# Edits to a minibinder against a DUF1273 domain-containing protein

The target is a DUF1273 domain-containing protein from Eubacteriales.

Target sequence: MEKIKTCCVTGHRDLSEEQKAKIDELLRREILMAIEDGYTHFISGFAAGADLLFAEIVNELKANYPITLEAAIPYPGRMKTPDKTFQRLIRCCDVVKIHADAYFKGCYMRRNCYMVDQSQRVIAVYDGRSTGGTAATVRYAKGKEVRVVWRM

Starting binder sequence: QTKLEKALKAIREGKPFNWDKLINRLWDAGIPIDAEKIDFMDDEGLLKFVENLLESEYKDKFVDILVKVYEETEDEEEEEEEEEEEEEDEDQ

A model of the two together, with the target as the first chain:
């Protein structure tokens, strides 16, 4: 049996509505390219911004392609977010994995490392900044195929 | 010296403090925090995070939680010291 080809996303959470519109088009193109390249499993961290845009697009494309969506959640408290987009999309996931029993320092990076470790391709919505979780994830993904979608 | 002042002094001095417990309780209390941003902060960032909440509309609720987490940290340390002393006495 061939291994499942898995693609994950990392990216900034603080996207303006104008940025979201531009990034939505670019993410859709990258996800479709991944599907054409044989990727069938897609993992989102379900953070605001890039993660939820990615999850929305993957969920929409499930209507036309035999693909699956996984949510990788750092701790159970995230499931209580009042974010309506999160709550709608989490119910559409084929897999939901929660990576800790409660918040602890480092639980976000633990979840990010899981996503990268499971994936052969990483789509990065990343402006090149040196700090924050996206920068840390891109550094961890050294050695994987990383496709940077957005640059400032 | 108030309980708040003791807690802040301990944090500034880098003494043990249960950040995991604080963050979980702030989240559970509905205080709007950015747990992901906090998770990638160093000690200086964590201190500034505390200082920003002390200047916020959530100050009173935050102070109650902060002091309780600090007191629980001290109680845990006191219990560990008592257990170690009891074990030494039993060995004698």
């Amino acid at each position: 049996m061939e291994k499942i080809k898995t693609c994950c996303v990392t990216g900034h959470r603080d996207l303006s509505e104008e940025q979201k519109a531009k990034i939505d088009e670019l993410l859709r193109r990258e996800i479709l390219m991944a599907i054409e390249d044989g990727y069938t499993h897609f993992i989102s961290g379900f953070a605001a911004g890039a993660d939820l845009l990615f999850a929305e697009i993957v969920n929409e494309l499930k209507a036309n392609y035999p693909i699956t969506l996984e949510a990788a959640i750092p701790y159970p408290g995230r499931m209580k977010t009042p974010d309506k987009t999160f709550q709608r999309l989490i119910r559409c996931c084929d897999v939901v994995k929660i990576h800790a029993d409660a918040y602890f320092k480092g639980c976000y990076m633990r979840r990010n490392c899981y996503m990268v470790d499971q994936s052969q391709r990483v789509i990065a919505v990343y402006d090149g900044r040196s700090t924050g979780g996206t920068a840390a994830t891109v550094r961890y993904a050294k050695g994987k195929e990383v496709r940077v979608v957005w640059r400032m | 010296q108030t309980k708040l002042e003791k807690a802040l002094k301990a944090i500034r001095e880098g003494k043990p403090f249960n950040w995991d417990k604080l963050i979980n309780r702030l989240w559970d209390a509905g205080i709007p925090i950015d747990a992901e941003k906090i998770d990638f902060m160093d000690d200086e960032g964590l201190l500034k995070f505390v200082e920003n909440l002390l200047e916020s509309e959530y100050k009173d609720k935050f102070v109650d939680i902060l002091v309780k987490v600090y007191e629980e940290t001290e109680d845990e340390e006191e219990e560990e010291e008592e257990e170690e002393e009891e074990e030494e006495d039993e060995d004698q």

Every structure and outcome here is a computed prediction, and none rests on a measurement.

1. How does A to T at position 35 alter the way the binder recognises the target? Result: Predicted recognition improves. In the binder's third helix, A35 rests against target Y103 and Y108. Threonine keeps those contacts, reaches target Y75, and forms hydrogen bonds with Y75 and Y108. A small side chain with a hydroxyl probably suits this cluster of tyrosines because it can meet their polar tips without crowding their rings. This variant becomes the template, the best design so far, on which further edits are made.

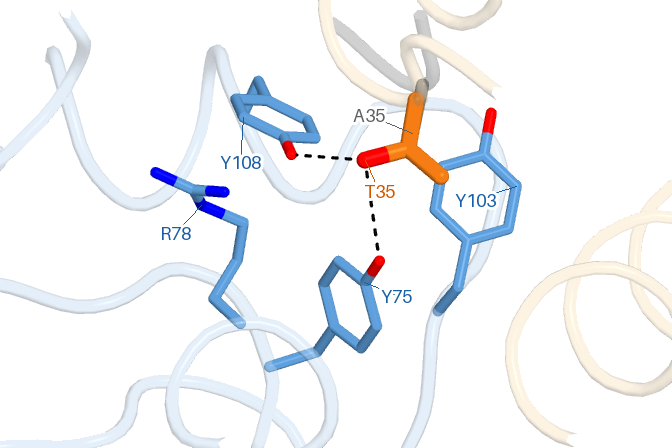
A to T at position 35 beside target Y75, R78, Y103 and Y108, with the old side chain gray, the new one orange and target residues blue. Throughout, dashed lines are the polar contacts of just the one model drawn; only those that persist from model to model count as bonds in the text.

2. Would D to W at position 34, together with F to N at position 40, make the binder worse or better? Result: Far worse, by prediction. Binder D34, in a loop, forms a salt bridge with target R13, whereas tryptophan only lies against it. In the third helix, F40 nestles against target Y108, M109 and G133, but asparagine merely grazes K105 and G133. Binder D39 also loses its packing with target G106 and its hydrogen bond to the Y108 backbone. Lost charge pairing and lost nonpolar contact could both contribute. The template stays.

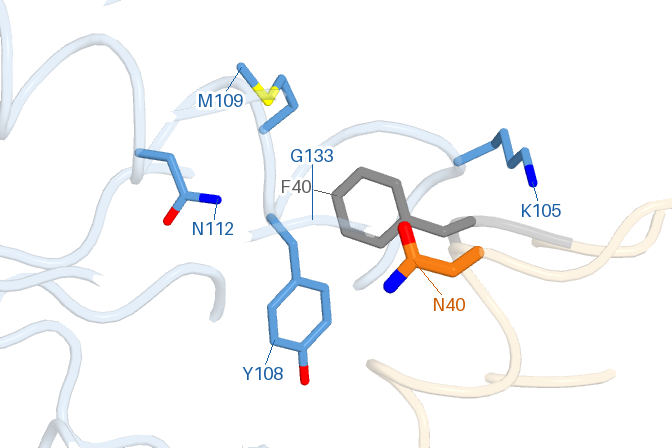
F to N at position 40, with target K105, Y108, M109, N112 and G133.

3. If we introduce E to D at position 86, should we expect the binder to improve? Result: No, expect no meaningful change. This position lies in the fifth helix, where neither residue keeps up any contact with the target. Shortening an acidic side chain away from the interface plausibly matters little, and the edit is not carried forward.

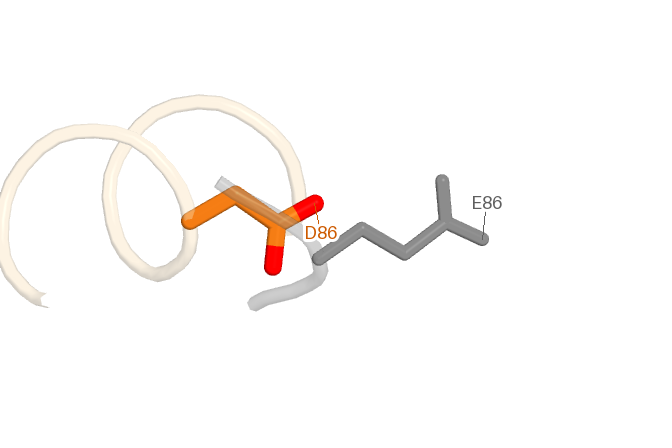
E to D at position 86, with no target residue near enough to draw.

4. What is the binding consequence of D to Y at position 34 combined with M to Y at position 41? Result: Predicted binding is greatly reduced. Both positions lie in binder loops, where D34 pairs with the charge of target R13 and the backbone of M41 hydrogen-bonds to target K105. The variant cannot be placed reliably on the target, so its contacts are unknown. The missing charge or the bulk of the new rings might be responsible. Neither edit is kept.

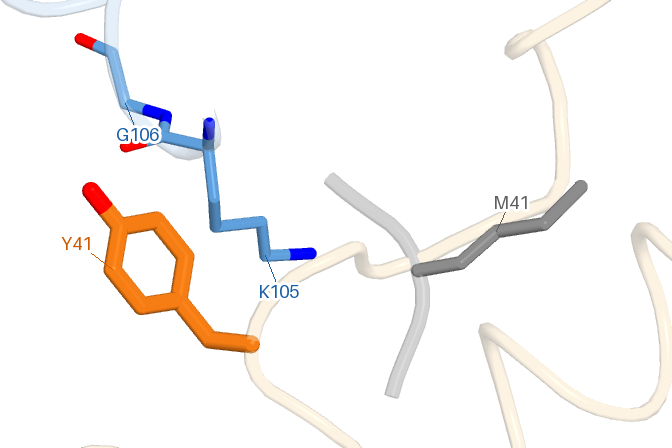
M to Y at position 41 near target K105 and G106, with the variant laid onto the template's pose.

5. Might the variant with D to G at position 39 and F to L at position 40 bind more poorly? Result: Yes, much poorer binding is expected. Binder D39, in the third helix, hydrogen-bonds to target Y103 and to the backbone of G106, C107 and Y108, while its own backbone bonds to K105. Glycine manages only a bond from its backbone to Y103. Leucine at 40 touches target G132 in place of Y108, M109 and G133. Both edits strip away contacts, so neither can be blamed alone, and the template stands.

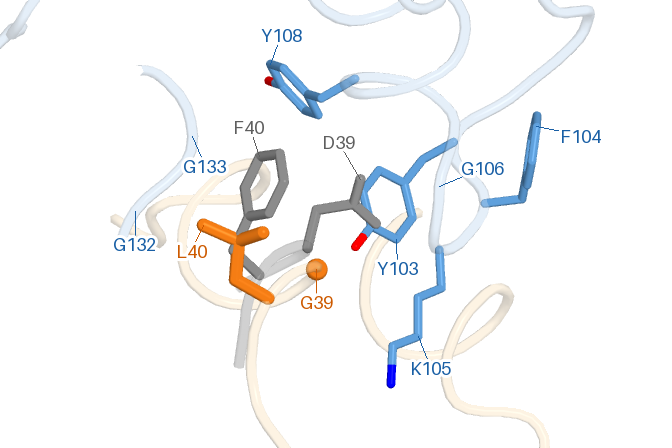
D to G at position 39 and F to L at position 40, with target Y103, K105, G106, Y108, G132 and G133.

6. How does Q to M at position 1 alter recognition of the target? Result: Predicted recognition is essentially unchanged. Neither residue at this end of the chain has a lasting contact with the target. Elsewhere, binder W27 loses its hydrogen bond to the backbone of target G77, which suggests that this bond contributes little. The template keeps glutamine.

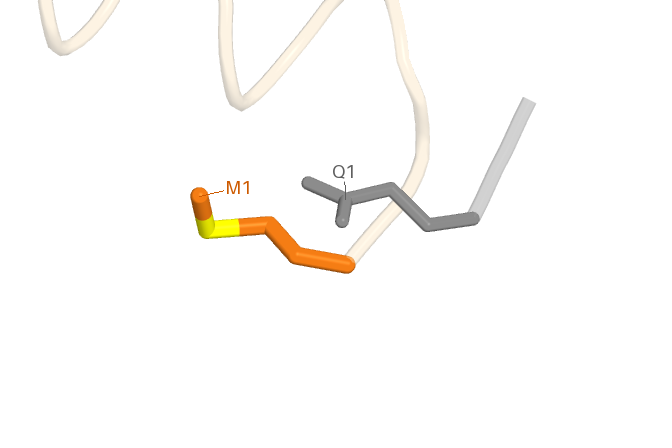
Q to M at position 1, with no target residue close enough to show.

7. Would T to A at position 35, along with S to T at position 56, make binding worse or better? Result: Worse, in the model. Alanine still touches target Y103 and Y108, but gives up the packing against Y75 and the hydrogen bonds to Y75 and Y108. Binder position 56, in a loop, has no stable target contact with either residue. Since the first variant isolates the benefit of T35, its removal is the likely cause. Both edits are dropped.

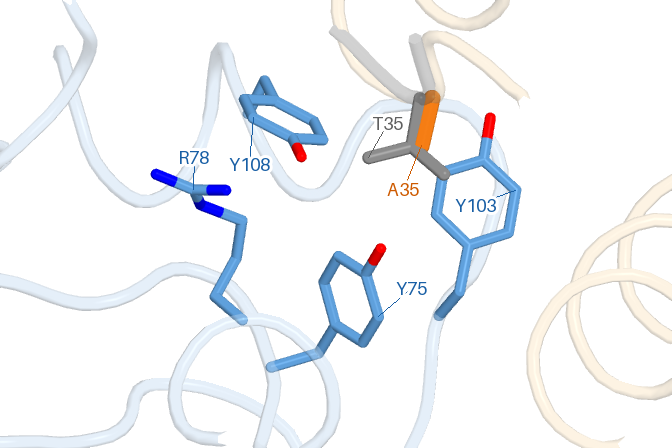
T to A at position 35, with target Y75, R78, Y103 and Y108.

8. If we introduce E to D at position 36 and D to G at position 39, should we expect improvement? Result: No, expect a steep decline. In the template's third helix, E36 lies against target R13 and Y108 and forms a salt bridge with R13. No dependable binding arrangement emerges for the variant. A shorter acid may reach R13 less easily, and glycine has no side chain to replace the hydrogen bonds of D39, but these effects are not separated here. The template is retained.

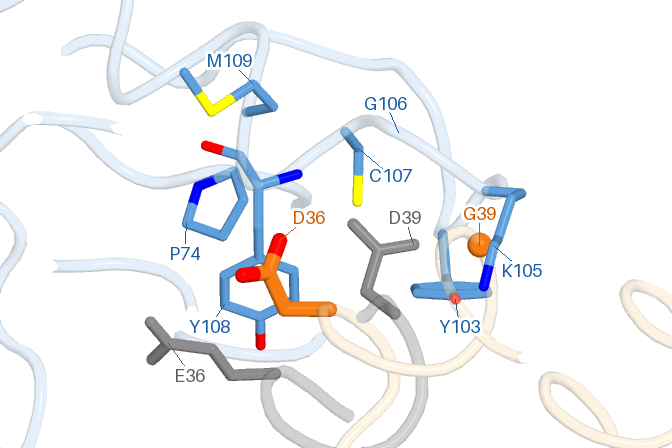
E to D at position 36 and D to G at position 39, laid onto the template's pose near target P74, Y103 and K105 through M109.

9. What follows for binding from N to S at position 24 plus I to L at position 38? Result: Computed binding is sharply reduced. Binder N24, in the second helix, sits against target Y103 and hydrogen-bonds to its backbone, while serine hardly reaches it. In the third helix, I38 only brushes target Y103 and K105, and leucine there makes a hydrogen bond through its backbone to K105. The contacts point toward position 24, though this pair alone cannot establish that. Neither edit is carried forward.

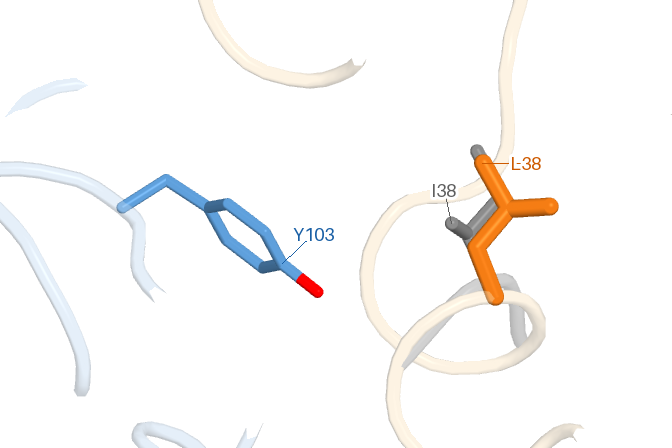
I to L at position 38, beside target Y103.

10. Might N to S at position 24, on its own, give poorer binding? Result: Yes, far poorer binding is expected. Serine holds no lasting contact with the target, so both the packing against target Y103 and the hydrogen bond to its backbone disappear. This edit is thus enough to cause a large decline without any change at position 38. Serine is polar too, but is probably too short to span the gap that asparagine's amide bridges. The template keeps N24.

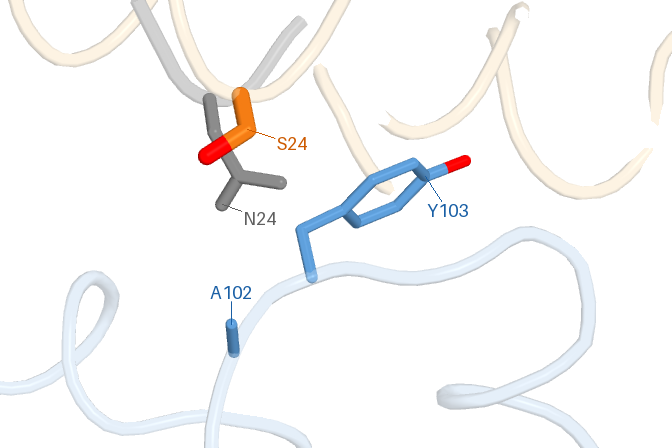
N to S at position 24, with target A102 and Y103.

11. How does E to P at position 36 alter the way the binder recognises the target? Result: Predicted recognition worsens. Proline still lies against target R13 and Y108, but the salt bridge with R13 is gone. This suggests that glutamate's charge adds something beyond packing, although proline could also strain the third helix. The edit is not kept.

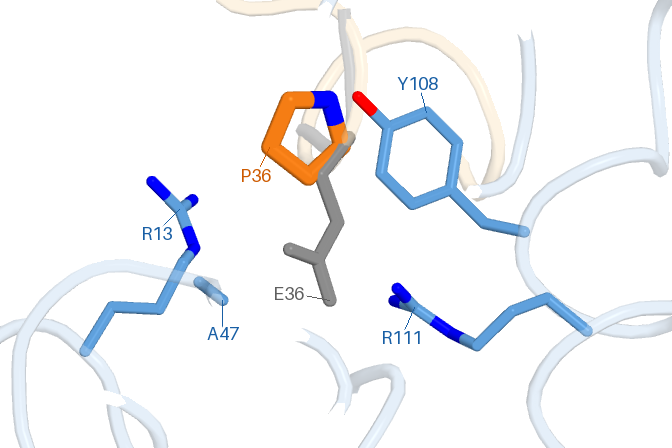
E to P at position 36, with target R13, A47, Y108 and R111.

12. Would D to N at position 39, together with F to D at position 40, make the binder worse or better? Result: Much worse, by prediction. The model finds no trustworthy placement for this variant. Asparagine resembles aspartate in shape, but lacks its charge and swaps a hydrogen-bond acceptor for a donor, which may suit the target backbone at G106 to Y108 poorly. Aspartate at 40 puts a charge where phenylalanine meets target Y108 and M109. Either edit could be costly, and the template stays.

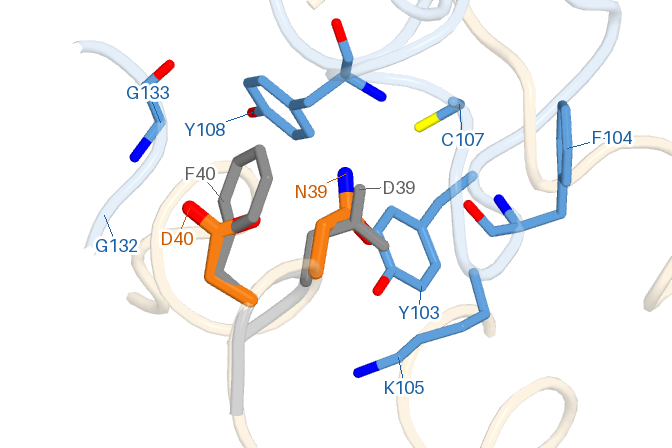
D to N at position 39 and F to D at position 40, laid onto the template's pose near target Y103, K105, C107, Y108, G132 and G133.

13. If we introduce T to H at position 35, should we expect the binder to improve? Result: No, expect a large decline. Histidine still contacts target Y75, Y103 and Y108 and keeps the hydrogen bond to Y75, but loses the one to Y108. Binder N24 also stops packing against target Y103. Alanine lacks the Y108 bond as well and fares less badly, so the larger ring may be disturbing the fit nearby. T35 remains in the template.

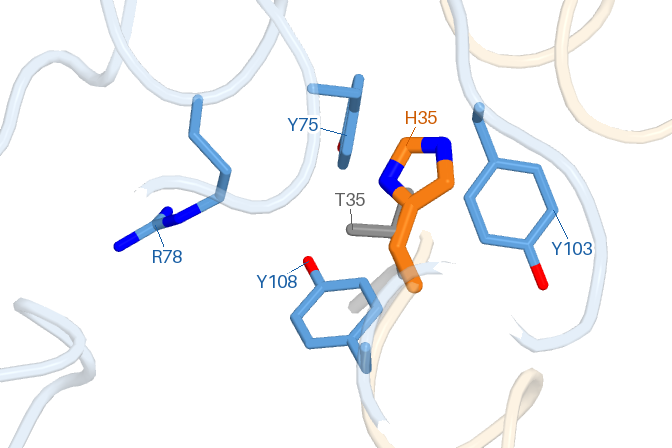
T to H at position 35, with target Y75, R78, Y103 and Y108.

14. What is the binding consequence of D to I at position 39? Result: Predicted binding is greatly reduced. The variant has no reliable bound arrangement, and this time the edit at 39 acts alone. In the template, D39 meets the target where a loop runs into the helix containing C107 and Y108. Backbone NH groups at the start of a helix are natural partners for a carboxylate, and isoleucine's nonpolar side chain cannot bond with them, which probably explains the loss. The edit is dropped.

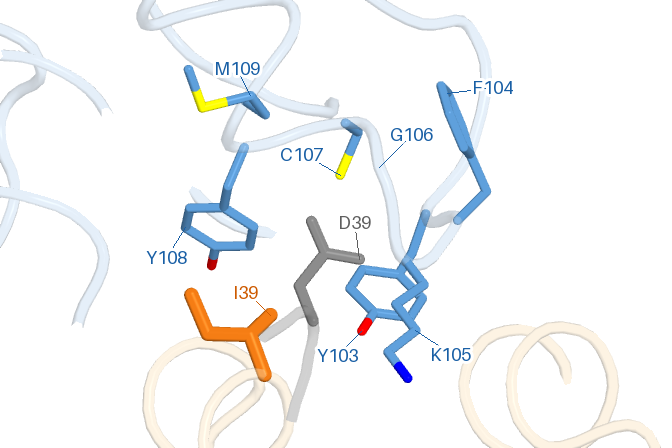
D to I at position 39, with target Y103 through M109.

15. Might the variant with D to L at position 39 bind the target more poorly? Result: Yes, much poorer binding is expected. Again the binder cannot be positioned with confidence, so there are no new contacts to compare. Leucine branches at the same carbon as aspartate, yet fails as isoleucine does. The likely requirement is therefore aspartate's hydrogen bonding to target Y103 and the nearby backbone, which a similar shape cannot supply. The template keeps D39.

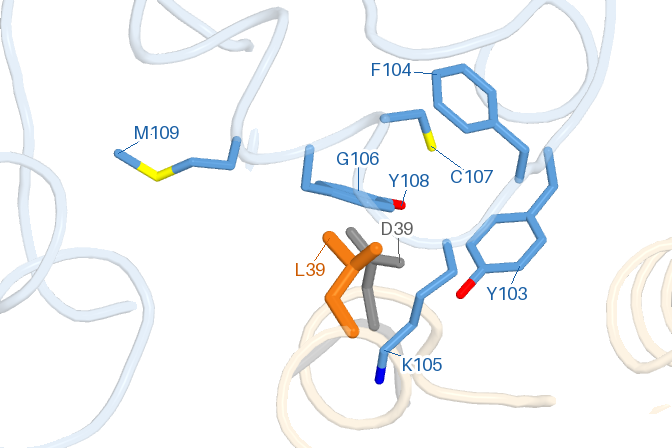
D to L at position 39, laid onto the template's pose beside target Y103 through M109.

16. How do D to S at position 20 and W to L at position 27 alter recognition of the target? Result: Predicted recognition improves. Both positions lie in the second helix. Serine, like aspartate before it, rests against target F104 and hydrogen-bonds to the backbone of K105. Leucine gives up tryptophan's contacts with target G77 and R78, including the bond to the G77 backbone, and settles against Y75. Binder L46, in the fourth helix, also gains contact with target K105. Smaller side chains may allow a closer fit, but neither edit can be credited alone. Both join the template.

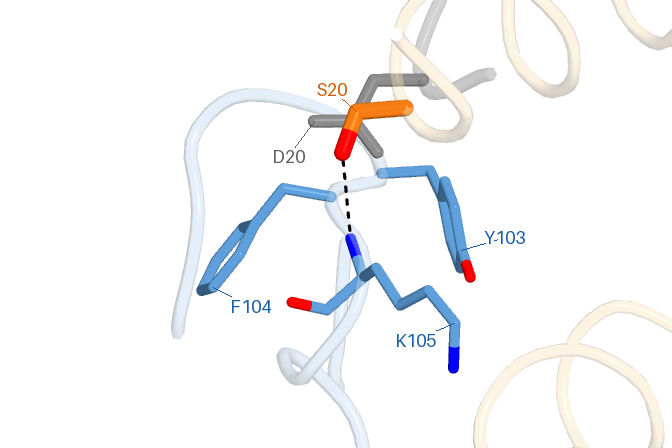
D to S at position 20, with target Y103, F104 and K105.

The best design overall is variant 16, which carries D to S at position 20, W to L at position 27 and A to T at position 35. It is predicted to bind far better than the starting design, and its interface is modelled with confidence.

Final binder sequence: QTKLEKALKAIREGKPFNWSKLINRLLDAGIPIDTEKIDFMDDEGLLKFVENLLESEYKDKFVDILVKVYEETEDEEEEEEEEEEEEEDEDQ

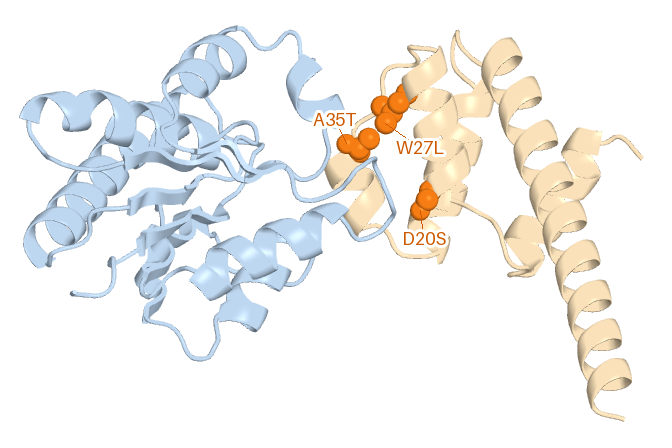
The whole final complex, with the target pale blue, the binder pale orange and the side chains that differ from the start as orange spheres.

The predictions favor a binder whose second and third helices grip the target's Y103 to M109 stretch. The clearest preferences are aspartate at binder position 39, facing the backbone at the start of a target helix, and asparagine at 24, reaching the backbone of target Y103. At 35, threonine's small size and hydroxyl appear to suit the target's tyrosines better than alanine or histidine does, and at 36 glutamate is favored beside target R13. With support only from paired edits, the predictions also favor an acid at 34, phenylalanine at 40 against target Y108 and M109, and serine at 20 together with leucine at 27.

They argue against nonpolar replacements for binder D39, a shorter side chain at 24, a bulky ring at 35 and proline at 36. The edits at positions 1 and 86, away from the interface, bring no predicted gain.